Interviewer: The target is a phage integrase family protein from Riemerella, possibly just one domain of it.

Target sequence: MKNKIILDNKIIDYVCQELRDRIEKKYPPYKSYINFIYEYGCRINELFDFRISYNAEINKVEIIPQKKNNTRILEVTKPEVLKWIEEINMTQPLFHLNKRNLQRIIEVEMPINGLMCGNKKIGGHIFRHNYIKKMEEKGYSIEKMDLIMGYTTQSVANTYAVSEIYYKN

Starting nanobody: QVQLQESGGGLVQAGGSLRLSCAVSGIDFSKALLYWYRQAPGKQRELVAIILGDGTSAYADSAKGRFTISRDNTKNTVYLQMDNLKPEDTAVYYCNALPKGELYWGQGTQVTVSS

Modelled complex:
């Protein structure tokens, strides 16, 4: 309760970029994974089990959600995305590249220790929070953000993902 | 290699002011996230203030309204202006910078606030 520091979205995005850059450099096999999660704000679990694809017929990125939500159908934001998807899917069979290890790496490499969301340490969810906040800053309506996130019964307005991130002293 | 040098601490009476400085080298200062921590005797180190390259900043509740973090990108220096100092502010103050983070702790600068 006491000694909370509410962090501005720009600071959180900087932390996300630093976290991405550290993991890209120190753990090269995860490079495409961490770049993709930064770009699209999916859950860590959604990077695995072939949930991510490129649909060439419509030139879109598709993410099959872990939860009972709609498939996210997203713009290709830059050319590198297609290479990231290819590398993620090509490396899926490698047993040492798994969701639990990536979760641990994110916790270990978090640039600022003590970041919280709700009553829990924030881990890979920091990327999802950051993605939603960027959409808010662009002026997207709640309805549009819900569509982009694939939410059906859940909404951006009510999700844990929009709780403030704070530093706990 | 990253170097951080804190200065500006000292002894001051309650209600007084101090300005801490931290000279930073070895990183792209203009893009760095800069912050001040402090550690009082017998307590854990706590974050006091944080500032991004564009001036976006955040403060611990204990510092709000009394402390101001600022940066001078031409001098690669971050500042902590501390006003209306209280005995509870007595601590060693440390600066730090991302992208390099926790591995680059300096000696700190002692701030002692007497009653």
């Amino acid at each position: 309760m006491k000694n909370k520091i509410i962090l501005d979205n720009k600071i959180i995005d900087y932390v996300c970029q630093e976290l991405r850059d550290r993991i890209e450099k120190k753990y090269p096999p995860y490079k495409s994974y961490i770049n993709f999660i930064y770009e699209y704000g999916c859950r860590i679990n959604e990077l695995f089990d072939f949930r991510i694809s490129y649909n060439a017929e419509i030139n879109k990125v598709e993410i099959i959600p872990q939860k009972k939500n709609n498939t996210r159908i997203l713009e290709v934001t830059k050319p590198e995305v297609l290479k990231w998807i290819e590398e993620i899917n090509m490396t899926q069979p490698l047993f040492h590249l798994n969701k639990r290890n990536l979760q641990r790496i994110i916790e270990v490499e978090m640039p600022i220790n003590g970041l919280m969301c709700g009553n829990k340490k924030i881990g890979g969810h920091i990327f999802r929070h950051n993605y939603i906040k960027k959409m808010e800053e662009k002026g997207y309506s709640i309805e549009k953000m819900d569509l982009i996130m694939g939410y059906t019964t859940q909404s951006v307005a009510n999700t844990y993902a929009v709780s403030e991130i704070y530093y706990k002293n | 290699q990253v170097q951080l040098q804190e200065s500006g601490g000292g002894l001051v009476q309650a209600g007084g002011s101090l300005r801490l400085s931290c000279a930073v080298s070895g990183i792209d200062f203009s893009k760095a996230l800069l912050y001040w921590y402090r550690q009082a005797p017998g307590k854990q180190r706590e974050l006091v203030a944080i500032i991004l390259g564009d001036g976006t900043s955040a403060y611990a509740d204990s510092a709000k309204g009394r402390f101001t973090i600022s940066r001078d990108n031409t001098k690669n220096t971050v500042y902590l202006q501390m006003d209306n100092l209280k005995p509870e502010d007595t601590a060693v103050y440390y600066c730090n910078a991302l992208p390099k983070g926790e591995l680059y702790w300096g000696q700190g600068t002692q701030v002692t606030v007497s009653s």

Designer: Every structure and binding effect here is computed, not measured.

Interviewer: Numbering sequentially along each chain, the first step is K31Y in CDR1, where the binder's Lys31 makes a backbone hydrogen bond to target Tyr14. What's the predicted effect on binding?

Designer: Neutral. The bond persists, as it needs no particular side chain. The new ring rests against target Tyr14 without evident benefit, so the parent, our best design so far, stays.

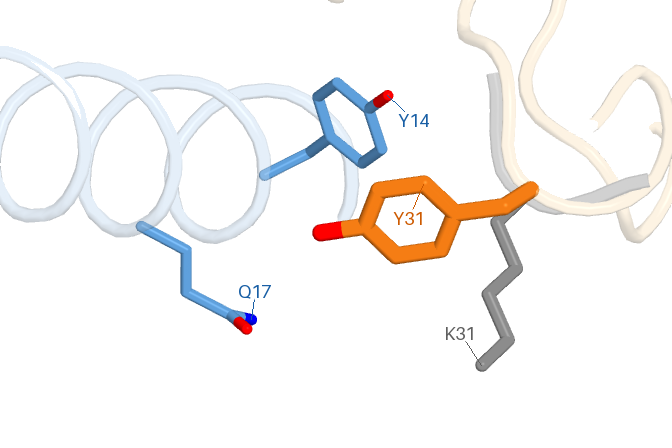
K31Y beside target Tyr14 and Gln17, with the old side chain gray, the new one orange and target residues blue. The close-ups each come from a single predicted structure, whose polar contacts are dashed; the discussion ignores those that don't recur across predictions.

Interviewer: The binder's Leu33 packs against target Ile11 and Tyr14, while Pro99 in CDR3 grazes target Tyr14 and Glu18. Might L33N/P99I weaken binding?

Designer: Yes, greatly, by prediction, and no reliable pose emerges. Polar asparagine probably suits that hydrophobic patch poorly, though either replacement could be responsible.

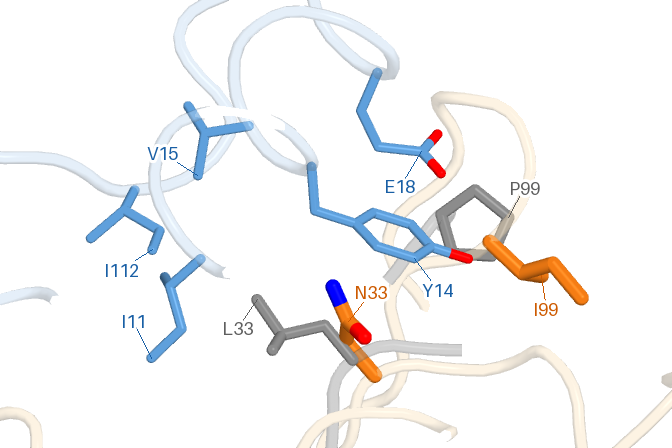
L33N/P99I with target Ile11, Tyr14, Val15, Glu18 and Ile112.

Interviewer: Leu52 in CDR2 lies against target Lys10 and Tyr14. Assess whether L52Y damages binding.

Designer: It does; predicted binding suffers badly. Tyrosine touches the same two residues, so the contacts don't explain it. Perhaps the larger, stiffer ring fits less well.

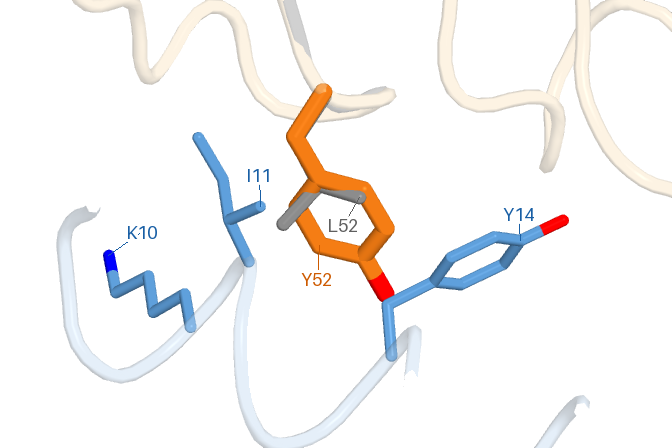
L52Y with target Lys10, Ile11 and Tyr14.

Interviewer: Back to the binder's Pro99, lightly touching target Tyr14 and Glu18. Give me a call on P99H: keep, cut, or indifferent?

Designer: Indifferent; modelled binding is flat, and the parent stays. Histidine remains peripheral. The binder's Lys100 and Gly101 gain backbone hydrogen bonds to target Glu18, and its Leu98 trades target Ile112 for Glu18, without net gain.

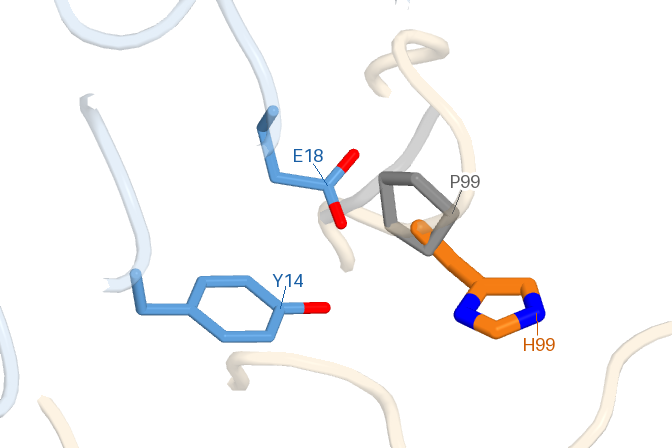
P99H with target Tyr14 and Glu18.

Interviewer: The binder's Leu33 covers target Ile11 and Tyr14, and Tyr59 in CDR2 skims target Ile5. What does L33N/Y59F do?

Designer: The predicted effect is strongly negative, with no dependable pose. Both pairs containing L33N fare alike, which casts suspicion on losing that leucine.

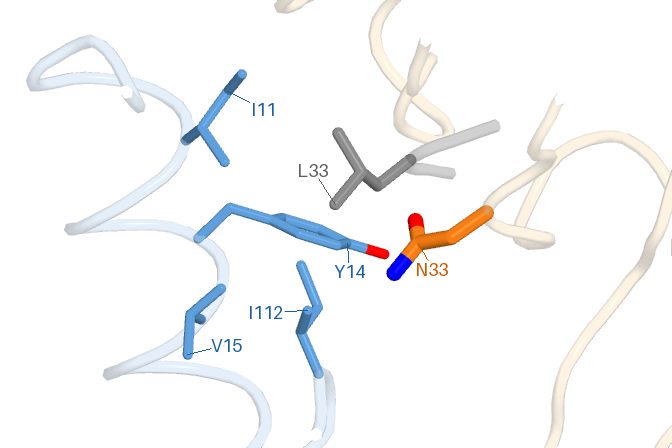
L33N with target Ile11, Tyr14, Val15 and Ile112.

Interviewer: Besides Tyr59 at the edge of target Ile5, the binder has Leu98 in CDR3, contacting target Tyr14, Pro111 and Ile112, with a backbone hydrogen bond to Tyr14. Does Y59H/L98F make a weaker binder?

Designer: Yes, weaker in the model. His59 only brushes target Lys4 and Ile5, while Phe98 gives up leucine's contacts and just reaches target Arg22. The binder's Leu33 and Tyr35 pick up target Ile112, but Leu33 loses target Ile11. Phenylalanine may not fit leucine's niche, though the pair isn't separated.

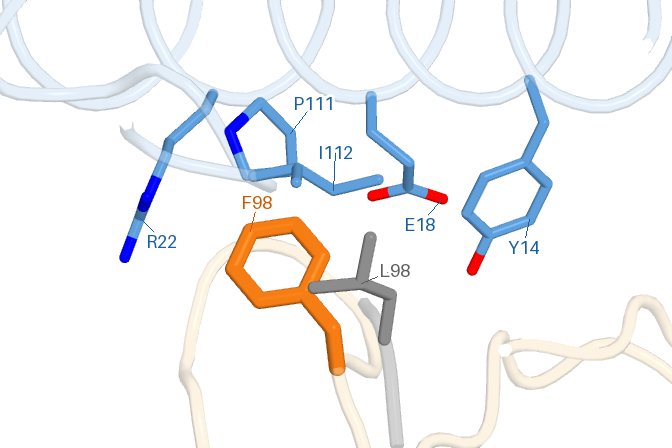
L98F with target Tyr14, Glu18, Arg22, Pro111 and Ile112.

Interviewer: Ala58 in CDR2 makes faint contact with target Ile5, Ile6, Leu7 and Ile11. Does A58F hurt binding?

Designer: It does; computed binding falls sharply, and the pose becomes uncertain. Light contact needn't mean spare room, and the ring probably crowds this stretch of the target.

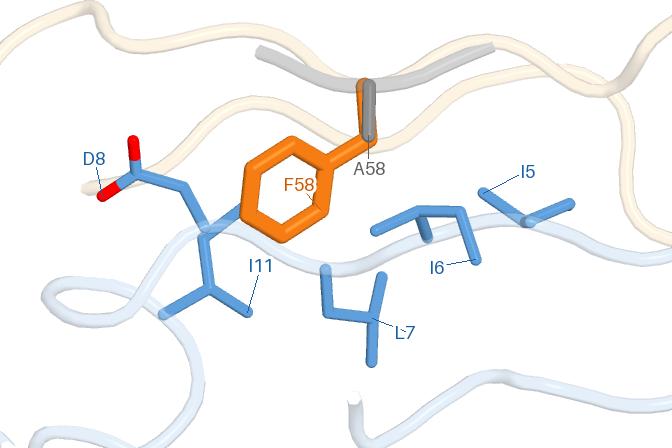
A58F laid onto the parent's pose, with target Ile5, Ile6, Leu7, Asp8 and Ile11.

Interviewer: In CDR3, Pro99 brushes target Tyr14 and Glu18, and Gly101 brushes target Arg22. P99V/G101A: keep, cut, or indifferent?

Designer: Keep; predicted binding improves, making this the parent. Val99 stays peripheral, but Ala101 packs against target Asp21 and Arg22, and makes backbone hydrogen bonds to Glu18 and Arg22. The binder's Lys100 backbone and Leu98 also engage target Glu18, while its Tyr35 takes over target Ile112 from Leu98. The loop may settle better against the helix, but neither replacement can claim the credit alone.

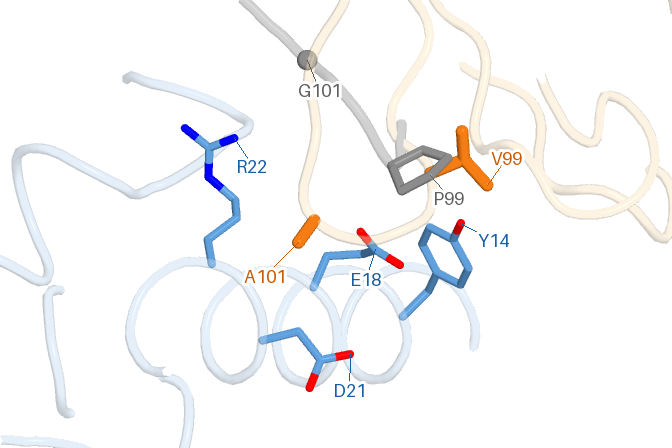
P99V/G101A, with the old binder laid onto the new pose, beside target Tyr14, Glu18, Asp21 and Arg22.

Interviewer: The binder's Ala58 now sits just within reach of target Ile5, Ile6 and Leu7. What's the effect of A58S?

Designer: Positive, by prediction, and it joins the parent. Serine hydrogen-bonds to the backbone of target Ile6 and Asp8 and nestles against Leu7. The binder's Thr56 gains target Lys10, while its Leu52 loses target Ile11. A hydroxyl probably satisfies exposed backbone groups while adding little bulk.

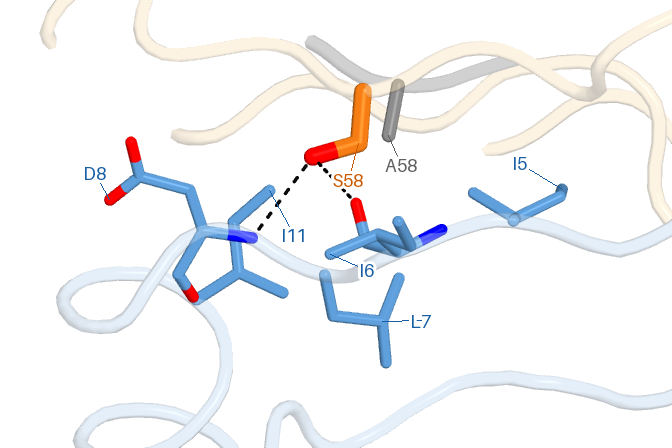
A58S with target Ile5, Ile6, Leu7, Asp8 and Ile11.

Interviewer: The binder's Ser58 holds that backbone, and its Leu33 rests on target Ile11 and Tyr14. I wonder whether L33S/S58L weakens binding.

Designer: Yes, it's predicted to be far weaker, with no trustworthy pose. Either could matter: serine at 33 shrinks a hydrophobic contact, while leucine at 58 removes the hydroxyl and adds bulk.

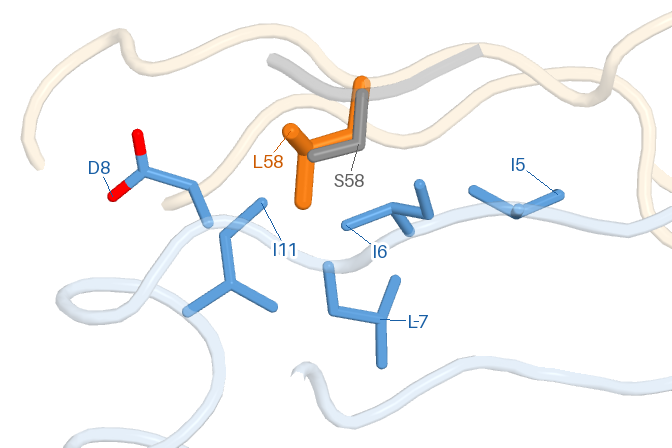
S58L laid onto the parent's pose, with target Ile5, Ile6, Leu7, Asp8 and Ile11.

Interviewer: Tyr35 in CDR1 leans on target Ile112. Assess whether Y35W damages binding.

Designer: It doesn't; modelled binding improves, and this becomes the parent. Tryptophan has the same partner, so no new contact explains the gain. Its broader ring may cover the hydrophobic isoleucine more fully.

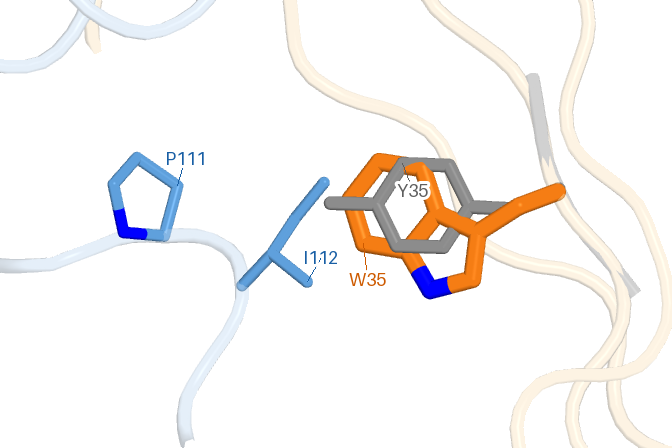
Y35W with target Pro111 and Ile112.

Interviewer: The binder's Tyr59 grazes target Lys4 and Ile5. Your call on Y59F alone?

Designer: Indifferent; predicted binding is flat, so tyrosine stays. Phenylalanine makes the same light contacts, suggesting the hydroxyl matters little. That also points to L33N in the earlier L33N/Y59F pair, although the parent was different.

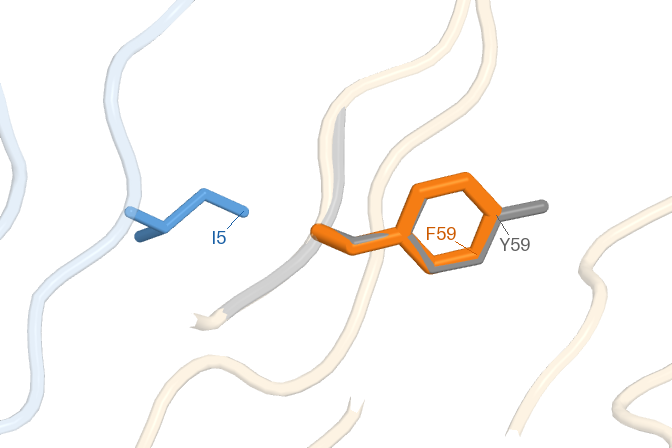
Y59F with target Ile5.

Interviewer: The binder's Ser58 touches target Ile5 and Leu7 and bonds to the backbone of Ile6 and Asp8. What's the effect of S58H?

Designer: Negative, in the prediction. Histidine contacts and hydrogen-bonds to target Asp8, but loses serine's backbone bonds. The binder's Thr56 lets go of target Asp8 and Ile11, and its Asp61 loses a backbone bond to target Lys4. New contacts from binder Ala60 to target Ile5 and binder Leu103 to target Pro111 don't compensate. Bulk again seems the problem.

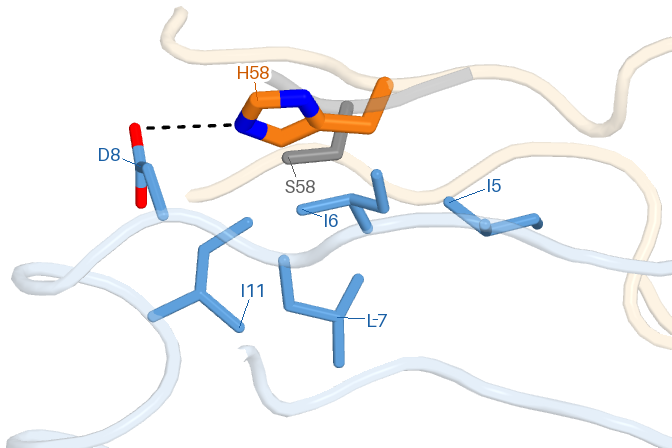
S58H with target Ile5, Ile6, Leu7, Asp8 and Ile11.

Interviewer: Ala32 in CDR1 skims target Tyr14, and Thr56 in CDR2 meets target Asp8, Lys10 and Ile11. Would A32I/T56N weaken binding?

Designer: Yes, the computed loss is large. Ile32 still only skims Tyr14. Asn56 keeps target Asp8 and Lys10 but loses Ile11, and the binder's Asp54 loses its salt bridge to Lys10. Threonine's methyl may help seat CDR2, though A32I could contribute.

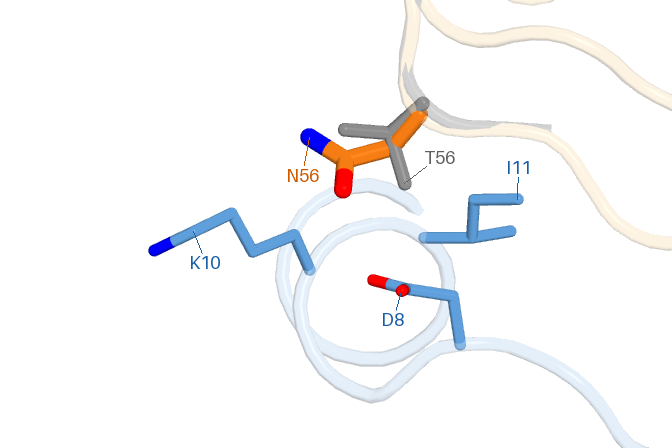
T56N with target Asp8, Lys10 and Ile11.

Interviewer: The binder's Leu33 sits on target Ile11 and Tyr14, and its Ala101 engages target Glu18, Asp21 and Arg22. Does L33W/A101S damage binding?

Designer: It does; predicted binding suffers heavily, and no convincing pose remains. Tryptophan may be too large for leucine's space, but serine's share is unknown.

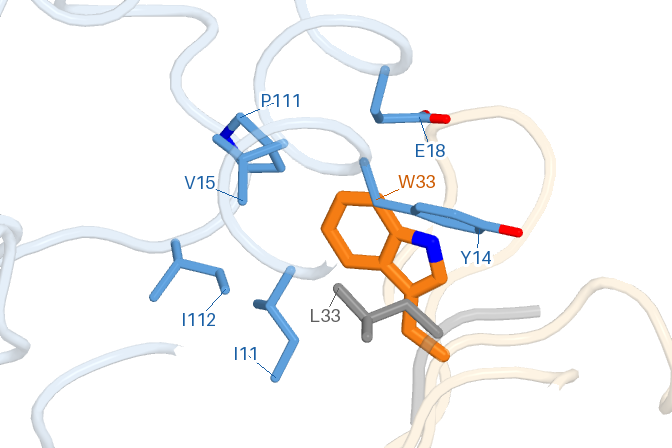
L33W with target Ile11, Tyr14, Val15, Glu18, Pro111 and Ile112.

Interviewer: Which design comes out best overall?

Designer: The one carrying Y35W/A58S/P99V/G101A. It is predicted to bind far better than the start, with a confidently modelled interface.

Final sequence: QVQLQESGGGLVQAGGSLRLSCAVSGIDFSKALLWWYRQAPGKQRELVAIILGDGTSSYADSAKGRFTISRDNTKNTVYLQMDNLKPEDTAVYYCNALVKAELYWGQGTQVTVSS

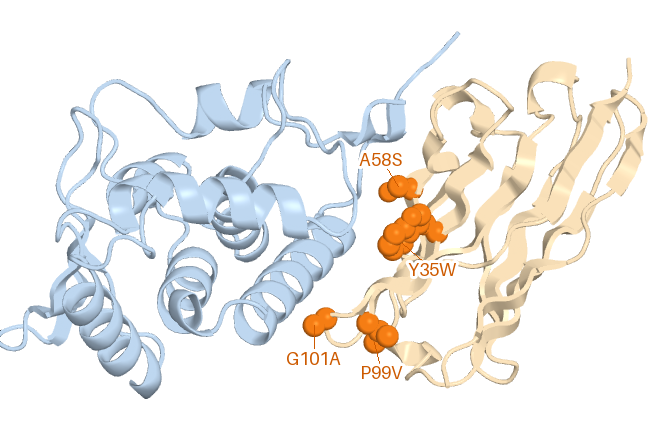
The final complex, with the target pale blue, the binder pale orange and side chains differing from the start as orange spheres.

Interviewer: What does this target want from a binder?

Designer: The predictions favor medium-sized hydrophobic side chains around target Ile11 and Tyr14, supplied by binder Leu33, Ile50, Leu52 and Leu98, and a broad aromatic at binder position 35 over target Ile112. Along the target's N-terminal stretch, they favor a small hydrogen-bonding residue at binder 58, with framework Leu47 against target Ile5 and Tyr167.

The best model also keeps binder Thr56 and salt bridges from binder Asp54 to target Lys10 and binder Glu102 to target Lys25. Its CDR3, with Val99 and Ala101 together, offers backbone hydrogen bonds to target Glu18 and Arg22.

Binder positions 31 and 59 tolerate the conservative or outward-reaching changes K31Y and Y59F. The predictions argue against bulk at 58 and tyrosine at 52 and, on evidence from pairs only, against phenylalanine at 98 or anything polar or much larger at 33.